# Designing an antibody Fv against a DUF2442 domain-containing protein

The target is a DUF2442 domain-containing protein.

Target sequence: MRAKEIINNQKEPLIFYKYQPRVLSLECSKQEITACLDDGRKLSIPTTWFTRLRKATLKQLKNYRILPDAYHIHWPELDEDISLRVFTDGLESGCC

Starting Fv, numbered sequentially along each chain: VH: EVKLLESGPGLVQPSQTLSLTCTVSGFSLDYYSVSWVRQPPGKGLEWIAAILSNGKENYNSALKSRLSINRDTSKSQVFLKMNSLQTEDTAIYFCTRKKDGSPFYYWGPGTMVTVSS VL: DIQMTQSPPSLSASLGDKVTITCQASQDIFIELAWYQQKPGKAPRQLIRYASILHLGTPSRFSGSGSGRDFSFSISNVASEDIASYYCLQYDDGYTFGAGTKLEIK

All structures and binding outcomes here are computed predictions, not laboratory measurements.

## Design 1

Would heavy-chain Y to D at position 31, with light-chain F to I at position 30, strengthen the grip on the target?

Prediction: No, the modelled grip weakens, and the starting design remains the current lead. Heavy-chain Y31 lies against target R65, L67, P68 and H74. D31 forms a salt bridge with R65 and keeps the backbone hydrogen bond to H74, but packs only against L67. Light-chain I30 merely grazes target R54, where F30 rested, and light-chain Y50 leaves target W49. The new charge pair may not repay the lost aromatic packing.

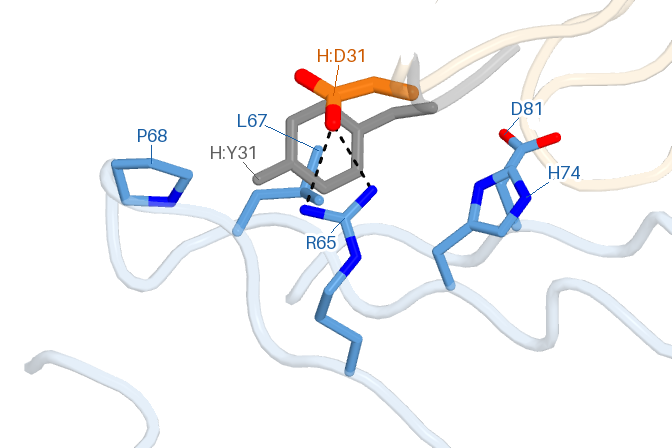
Heavy-chain Y to D at position 31 near target R65, L67, P68 and H74, with the old side chain gray, the new one orange and target residues blue. Only one of the repeated predictions is pictured each time, with dashes for its possible hydrogen bonds; the description keeps to bonds found in a majority of the models.

## Design 2

Is heavy-chain S to D at position 53, with light-chain F to W at position 30, an upgrade over the current lead?

Prediction: No, it is a predicted downgrade and is dropped. Heavy-chain S53 hydrogen-bonds to target H74, which D53 hardly touches. Light-chain W30 spreads from target R54 onto T48 and T51, while heavy-chain K98 switches its salt bridge from target E80 to D79. The lost serine bond is a plausible cost, though neither edit is tested alone.

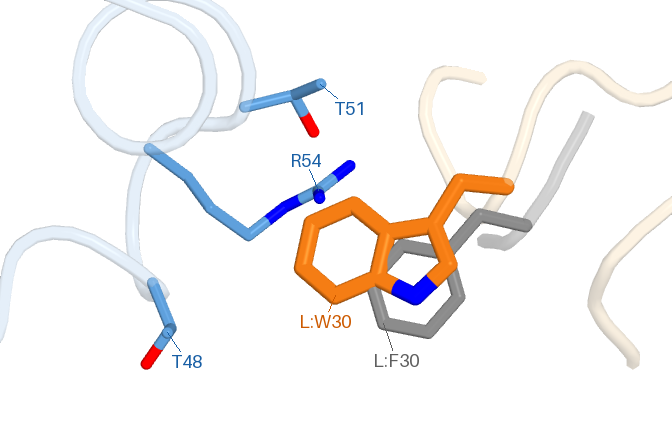
Light-chain F to W at position 30 beside target T48, T51 and R54.

## Design 3

Does heavy-chain Y to D at position 31, with light-chain E to D at position 32 and H to V at position 55, favour or disfavour binding?

Prediction: It does neither in the model, so the lead stands. Heavy-chain D31 again trades packing for a salt bridge with target R65. Light-chain D32 holds target T51 but loses the salt bridge to R54, and light-chain position 55 has no stable contact before or after. These contacts do not explain why the losses are tolerated.

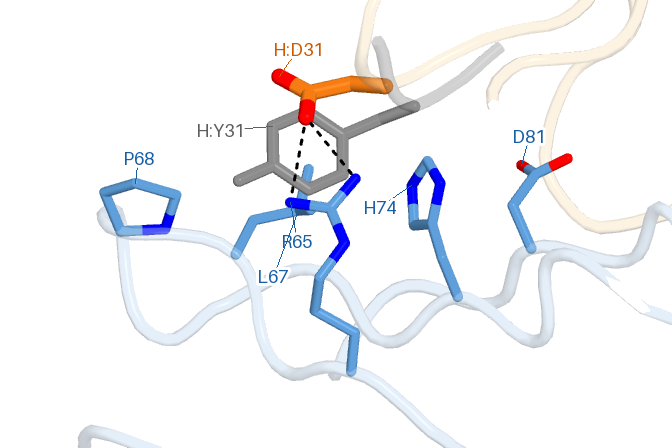
Heavy-chain Y to D at position 31 among target R65, L67, P68 and H74.

## Design 4

Would ordering heavy-chain K to Y at position 98 give a better binder?

Prediction: No, a far worse binder is predicted, and K98 stays. Although close to the like charge of target R52, this lysine forms a salt bridge with target E80 and a hydrogen bond to the D79 backbone. The variant cannot be placed reliably on the target, so its contacts are unknown. A bulky, neutral ring presumably cannot replace a flexible cation at this acidic strand.

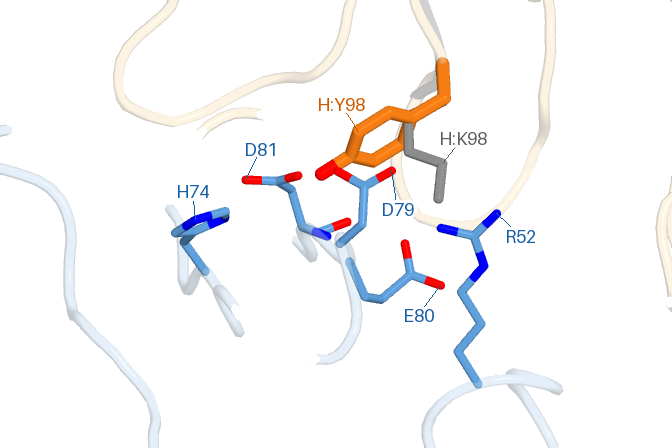
Heavy-chain K to Y at position 98, overlaid on the lead's pose, with target R52, D79 and E80.

## Design 5

What is heavy-chain G to Y at position 101 likely to do to binding?

Prediction: It is expected to diminish binding greatly, and G101 stays. The glycine sits at the edge of contact with target F50, E80 and D81. No trustworthy binding arrangement emerges for tyrosine. There may be no room for a ring, or the loop may need glycine's backbone freedom.

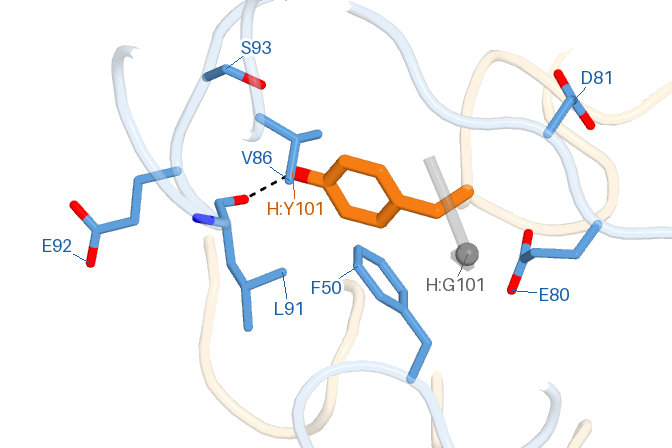
Heavy-chain G to Y at position 101 near target F50, E80, D81 and V86.

## Design 6

Should we expect heavy-chain Y to M at position 31, with light-chain L to Q at position 54, to boost binding?

Prediction: No, expect a decline, so neither edit is kept. Heavy-chain M31 retains target L67 and the backbone bond to H74, but gives up the ring's packing against R65, P68 and H74. Light-chain Q54 gains a backbone-to-backbone hydrogen bond with target G94, apparently too little to compensate.

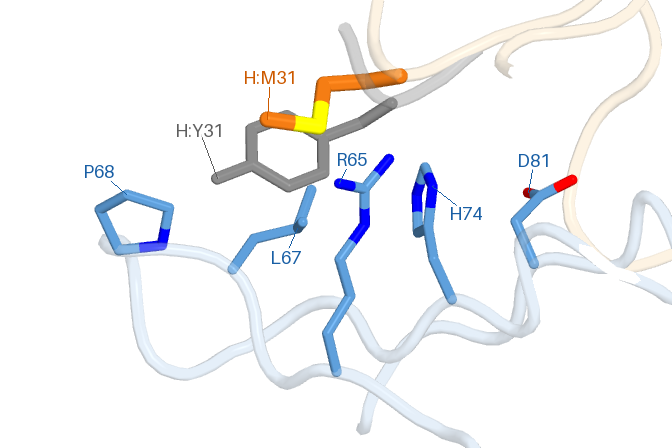
Heavy-chain Y to M at position 31 with target R65, L67, P68 and H74.

## Design 7

Would heavy-chain Y to T at position 31, with light-chain F to Y at position 30 and Y to G at position 50, strengthen the grip?

Prediction: No, predicted binding stays roughly where it was, and the lead is unchanged. Heavy-chain T31 engages only target H74, while light-chain Y30 rests on target R54 as phenylalanine did. Light-chain G50 loses the tyrosine's hydrogen bonds and its packing against target W49 and F50. Why so much lost contact costs so little is unclear.

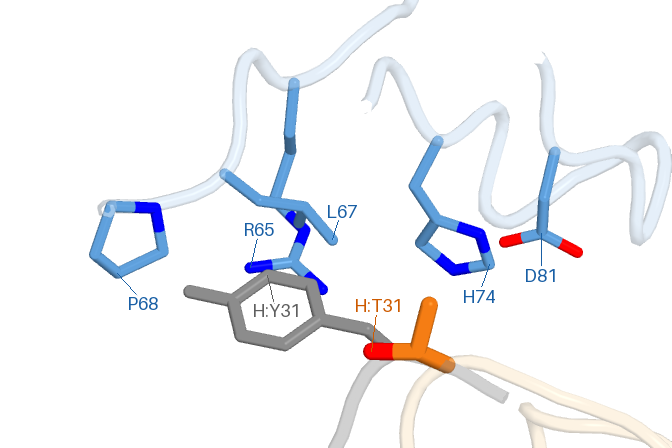
Heavy-chain Y to T at position 31 near target R65, L67, P68 and H74.

## Design 8

Is light-chain H to Y at position 55 an upgrade over the current lead?

Prediction: No, it is computed to be a sideways move and is not kept. Neither side chain makes lasting contact with the target, which probably explains the indifference. Light-chain Y50 slips off target W49 without evident cost.

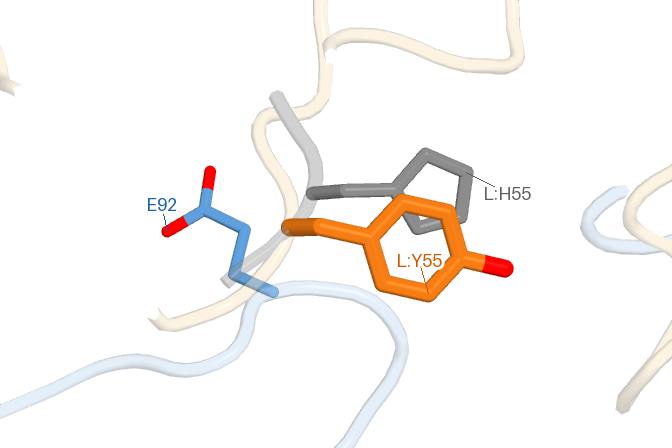
Light-chain H to Y at position 55 with target E92.

## Design 9

Does heavy-chain Y to D at position 31, with light-chain D to N at position 92, favour or disfavour binding?

Prediction: The pair disfavours modelled binding and is dropped. Heavy-chain D31 again pairs with target R65 at the expense of packing. Light-chain N92 replaces a salt bridge to target K55 with a backbone hydrogen bond, and light-chain F30 comes away from target R54. Either edit could be responsible.

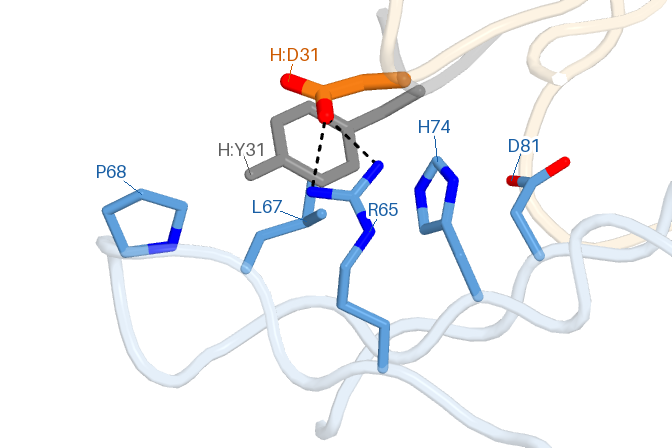
Heavy-chain Y to D at position 31 beside target R65, L67, P68 and H74.

## Design 10

Would ordering heavy-chain L to W at position 52 give a better binder?

Prediction: Yes, a better binder is predicted, and it becomes the current lead. Leucine lies against target D79 alone, whereas tryptophan covers both L78 and D79. Nearby, heavy-chain N54 gains a hydrogen bond to the backbone of target P76. The gain belongs to this single edit, probably because the broad indole buries more surface and helps seat the loop.

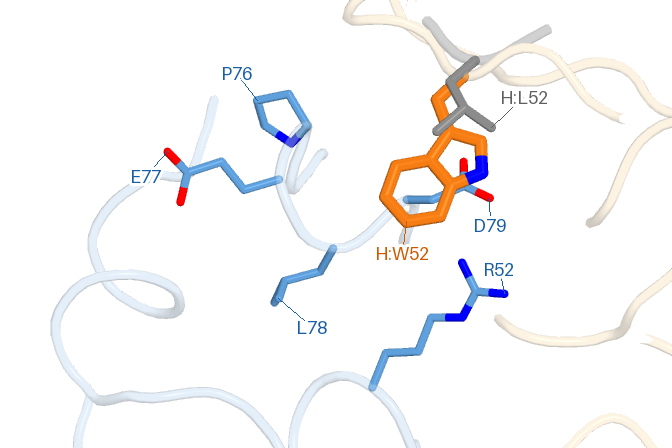
Heavy-chain L to W at position 52 with target P76, L78 and D79.

## Design 11

What are light-chain E to D at position 32 and D to N at position 92 likely to do to binding?

Prediction: They are expected to enhance it, and both join the lead. The shorter D32 keeps its hydrogen bond and packing with target T51 and, this time, the salt bridge to R54. N92 exchanges the salt bridge with target K55 for backbone and side-chain hydrogen bonds. Light-chain Y50 also gains a bond to the target T51 backbone. A closer polar fit may outweigh the lost charge pair. Both edits appear earlier without benefit, each alongside heavy-chain D31, so context seems to matter.

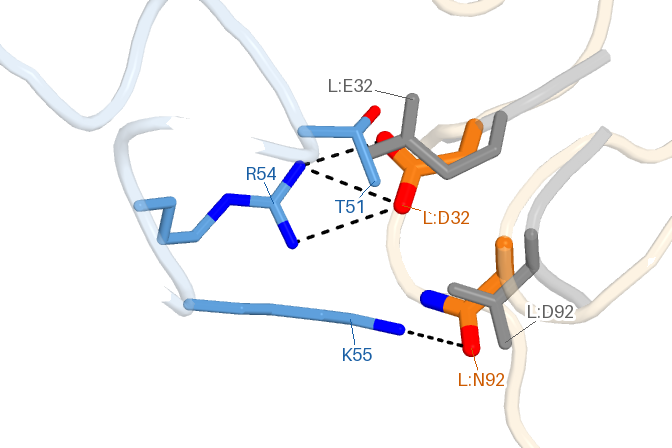
Light-chain E to D at position 32 and D to N at position 92 with target T51, R54 and K55.

## Design 12

Should we expect heavy-chain K to H at position 99 to boost binding?

Prediction: No, expect little change, so the lead stands. K99 hydrogen-bonds to the backbone of target G94, while H99 only brushes target D81. Light-chain Y50 gains packing against target F50. Either that offsets the loss or the lysine's bond contributes little.

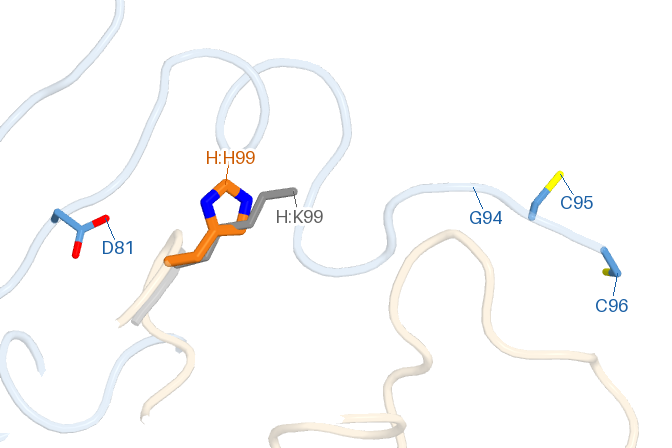
Heavy-chain K to H at position 99 near target D81, G94, C95 and C96.

## Design 13

Would heavy-chain Y to L at position 31 and S to Y at position 53, with light-chain N to W at position 92, strengthen the grip?

Prediction: No, the predicted grip weakens sharply, and none is kept. Heavy-chain L31 retains target L67 but loses P68 and the backbone bond to H74. Heavy-chain Y53 leans on target H74 and P76 without serine's hydrogen bond, and neighbouring N54 loses its bond to P76. Light-chain W92 keeps the backbone bond to target K55 but swaps the side-chain bond for packing. Added bulk seems a poor substitute for these hydrogen bonds, though the blame cannot be apportioned.

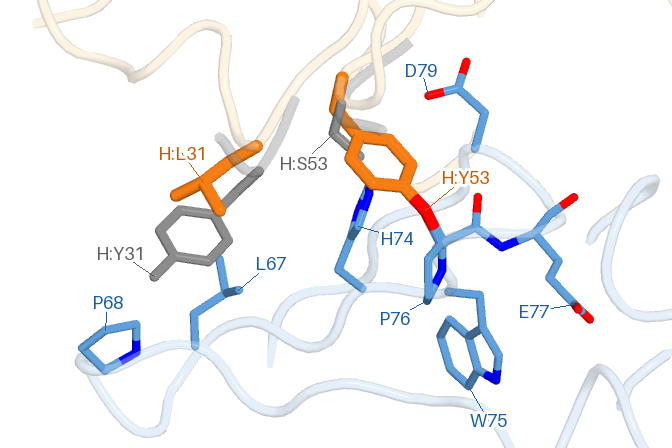
Heavy-chain Y to L at position 31 and S to Y at position 53 with target L67, P68, H74 and P76.

## Design 14

Are heavy-chain N to T at position 54 and K to H at position 99, with light-chain I to R at position 31, an upgrade over the current lead?

Prediction: Yes, they are a predicted upgrade, and all are carried forward. Heavy-chain T54 stays against target P76 without asparagine's hydrogen bond. Heavy-chain H99 loses the bond to target G94, and light-chain position 31 has no stable contact either way.

The gains appear elsewhere. Light-chain F30 and Y50 settle against target T48, and Y50 bonds to that residue's backbone instead of those of W49 and T51. This reseating may underlie the improvement, but no single edit can be credited.

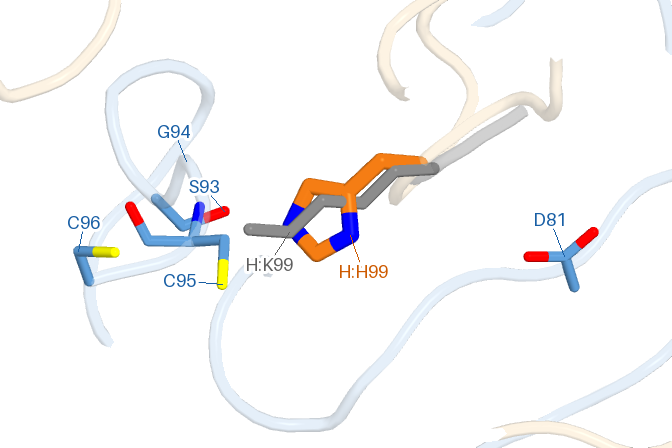
Heavy-chain K to H at position 99 near target D81, S93 and G94.

## Design 15

Do light-chain Y to F at position 50 and Y to H at position 91 favour or disfavour binding?

Prediction: They do neither in the model and are not kept. F50 preserves the packing against target T48, W49 and L91 but lacks the hydroxyl to bond with the T48 backbone. H91 hydrogen-bonds to target T51, which Y91 only skimmed. The changes may cancel, or both may be minor.

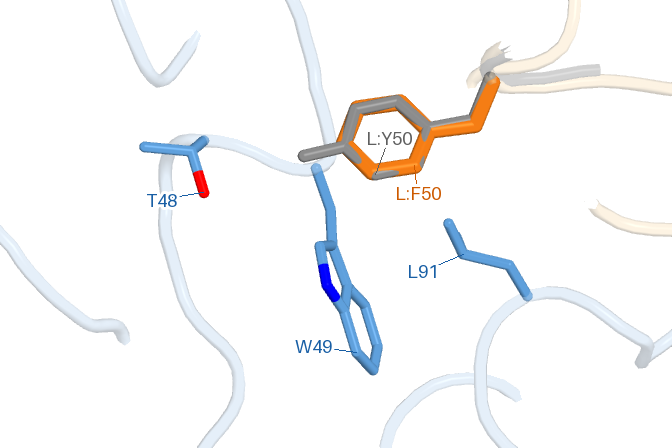
Light-chain Y to F at position 50 with target T48, W49 and L91.

## Design 16

Would ordering light-chain Y to N at position 50 give a better binder?

Prediction: No, an equivalent binder is predicted, and Y50 stays. N50 gives up the ring's packing and bonds to the backbone of target W49 instead of T48. Heavy-chain H99 gains a hydrogen bond to target E92, but heavy-chain D100 now sits near that like charge, and light-chain R49 loses its bond to target L91. As in design 7, the ring appears dispensable.

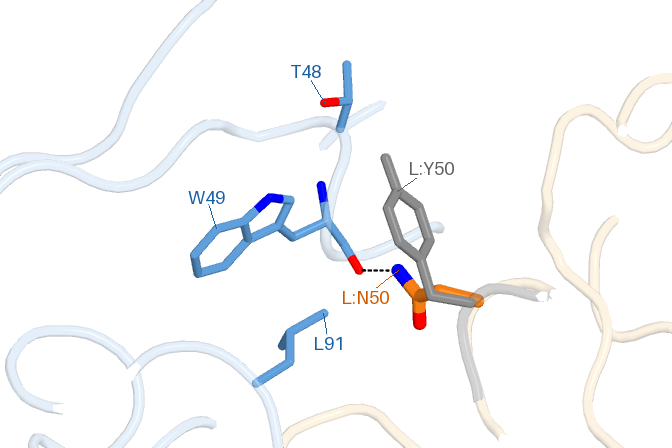
Light-chain Y to N at position 50 beside target T48, W49 and L91.

## Design 17

What is light-chain N to E at position 92 likely to do to binding?

Prediction: Likely nothing, according to the model, so N92 stays. E92 keeps the backbone bond to target K55 and replaces the side-chain hydrogen bond with salt bridges to target R54 and K55. Surface charge pairs must compete with water, which may explain the even trade.

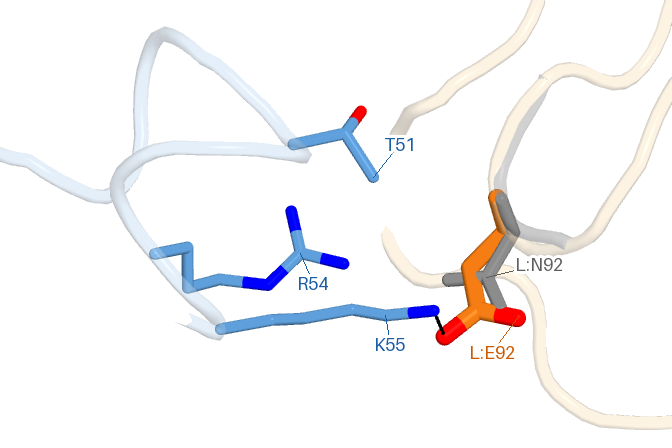
Light-chain N to E at position 92 with target T51, R54 and K55.

## What this target wants from a binder

Design 14 is the overall best and is predicted to bind far better than the start. It carries heavy-chain W52, T54 and H99 and light-chain R31, D32 and N92.

Final sequence: VH: EVKLLESGPGLVQPSQTLSLTCTVSGFSLDYYSVSWVRQPPGKGLEWIAAIWSTGKENYNSALKSRLSINRDTSKSQVFLKMNSLQTEDTAIYFCTRKHDGSPFYYWGPGTMVTVSS VL: DIQMTQSPPSLSASLGDKVTITCQASQDIFRDLAWYQQKPGKAPRQLIRYASILHLGTPSRFSGSGSGRDFSFSISNVASEDIASYYCLQYNDGYTFGAGTKLEIK

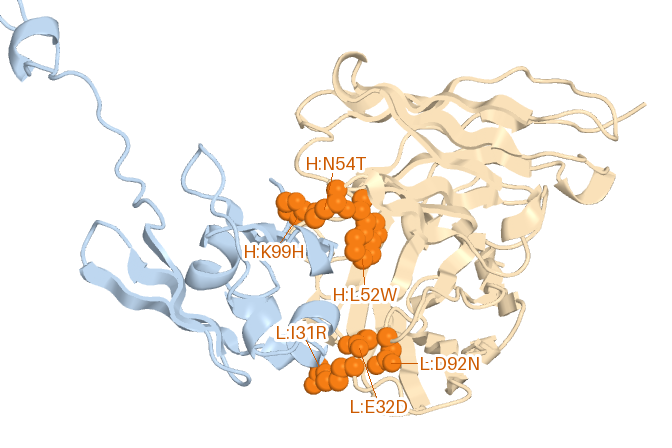
The final complex, with the target pale blue, the binder pale orange and side chains that differ from the start as orange spheres.

On the heavy chain, the predictions favour positive K98 against target D79 and E80, glycine at 101, and a broad W52 over target L78 and D79, the only gain isolated to one edit. They also support keeping the small, polar S53 at target H74 and Y31 at target L67, although these are only edited in combination. Heavy-chain S33 and D100 hydrogen-bond to target D79 and S83 respectively, but their importance is untested.

On the light chain, the predictions favour the short acid D32 at target T51 and R54, together with N or E at 92 facing target K55. An aromatic residue at 30 maintains packing against target R54. Light-chain R49 and I53, never edited, cover target L91, while light-chain positions 50 and 55 tolerate varied side chains.

The predictions argue most clearly against tyrosine at heavy-chain 98 or 101, and against jointly trading the hydrogen bonds to target H74 and K55 for hydrophobic bulk. An added salt bridge does not by itself promise better predicted binding.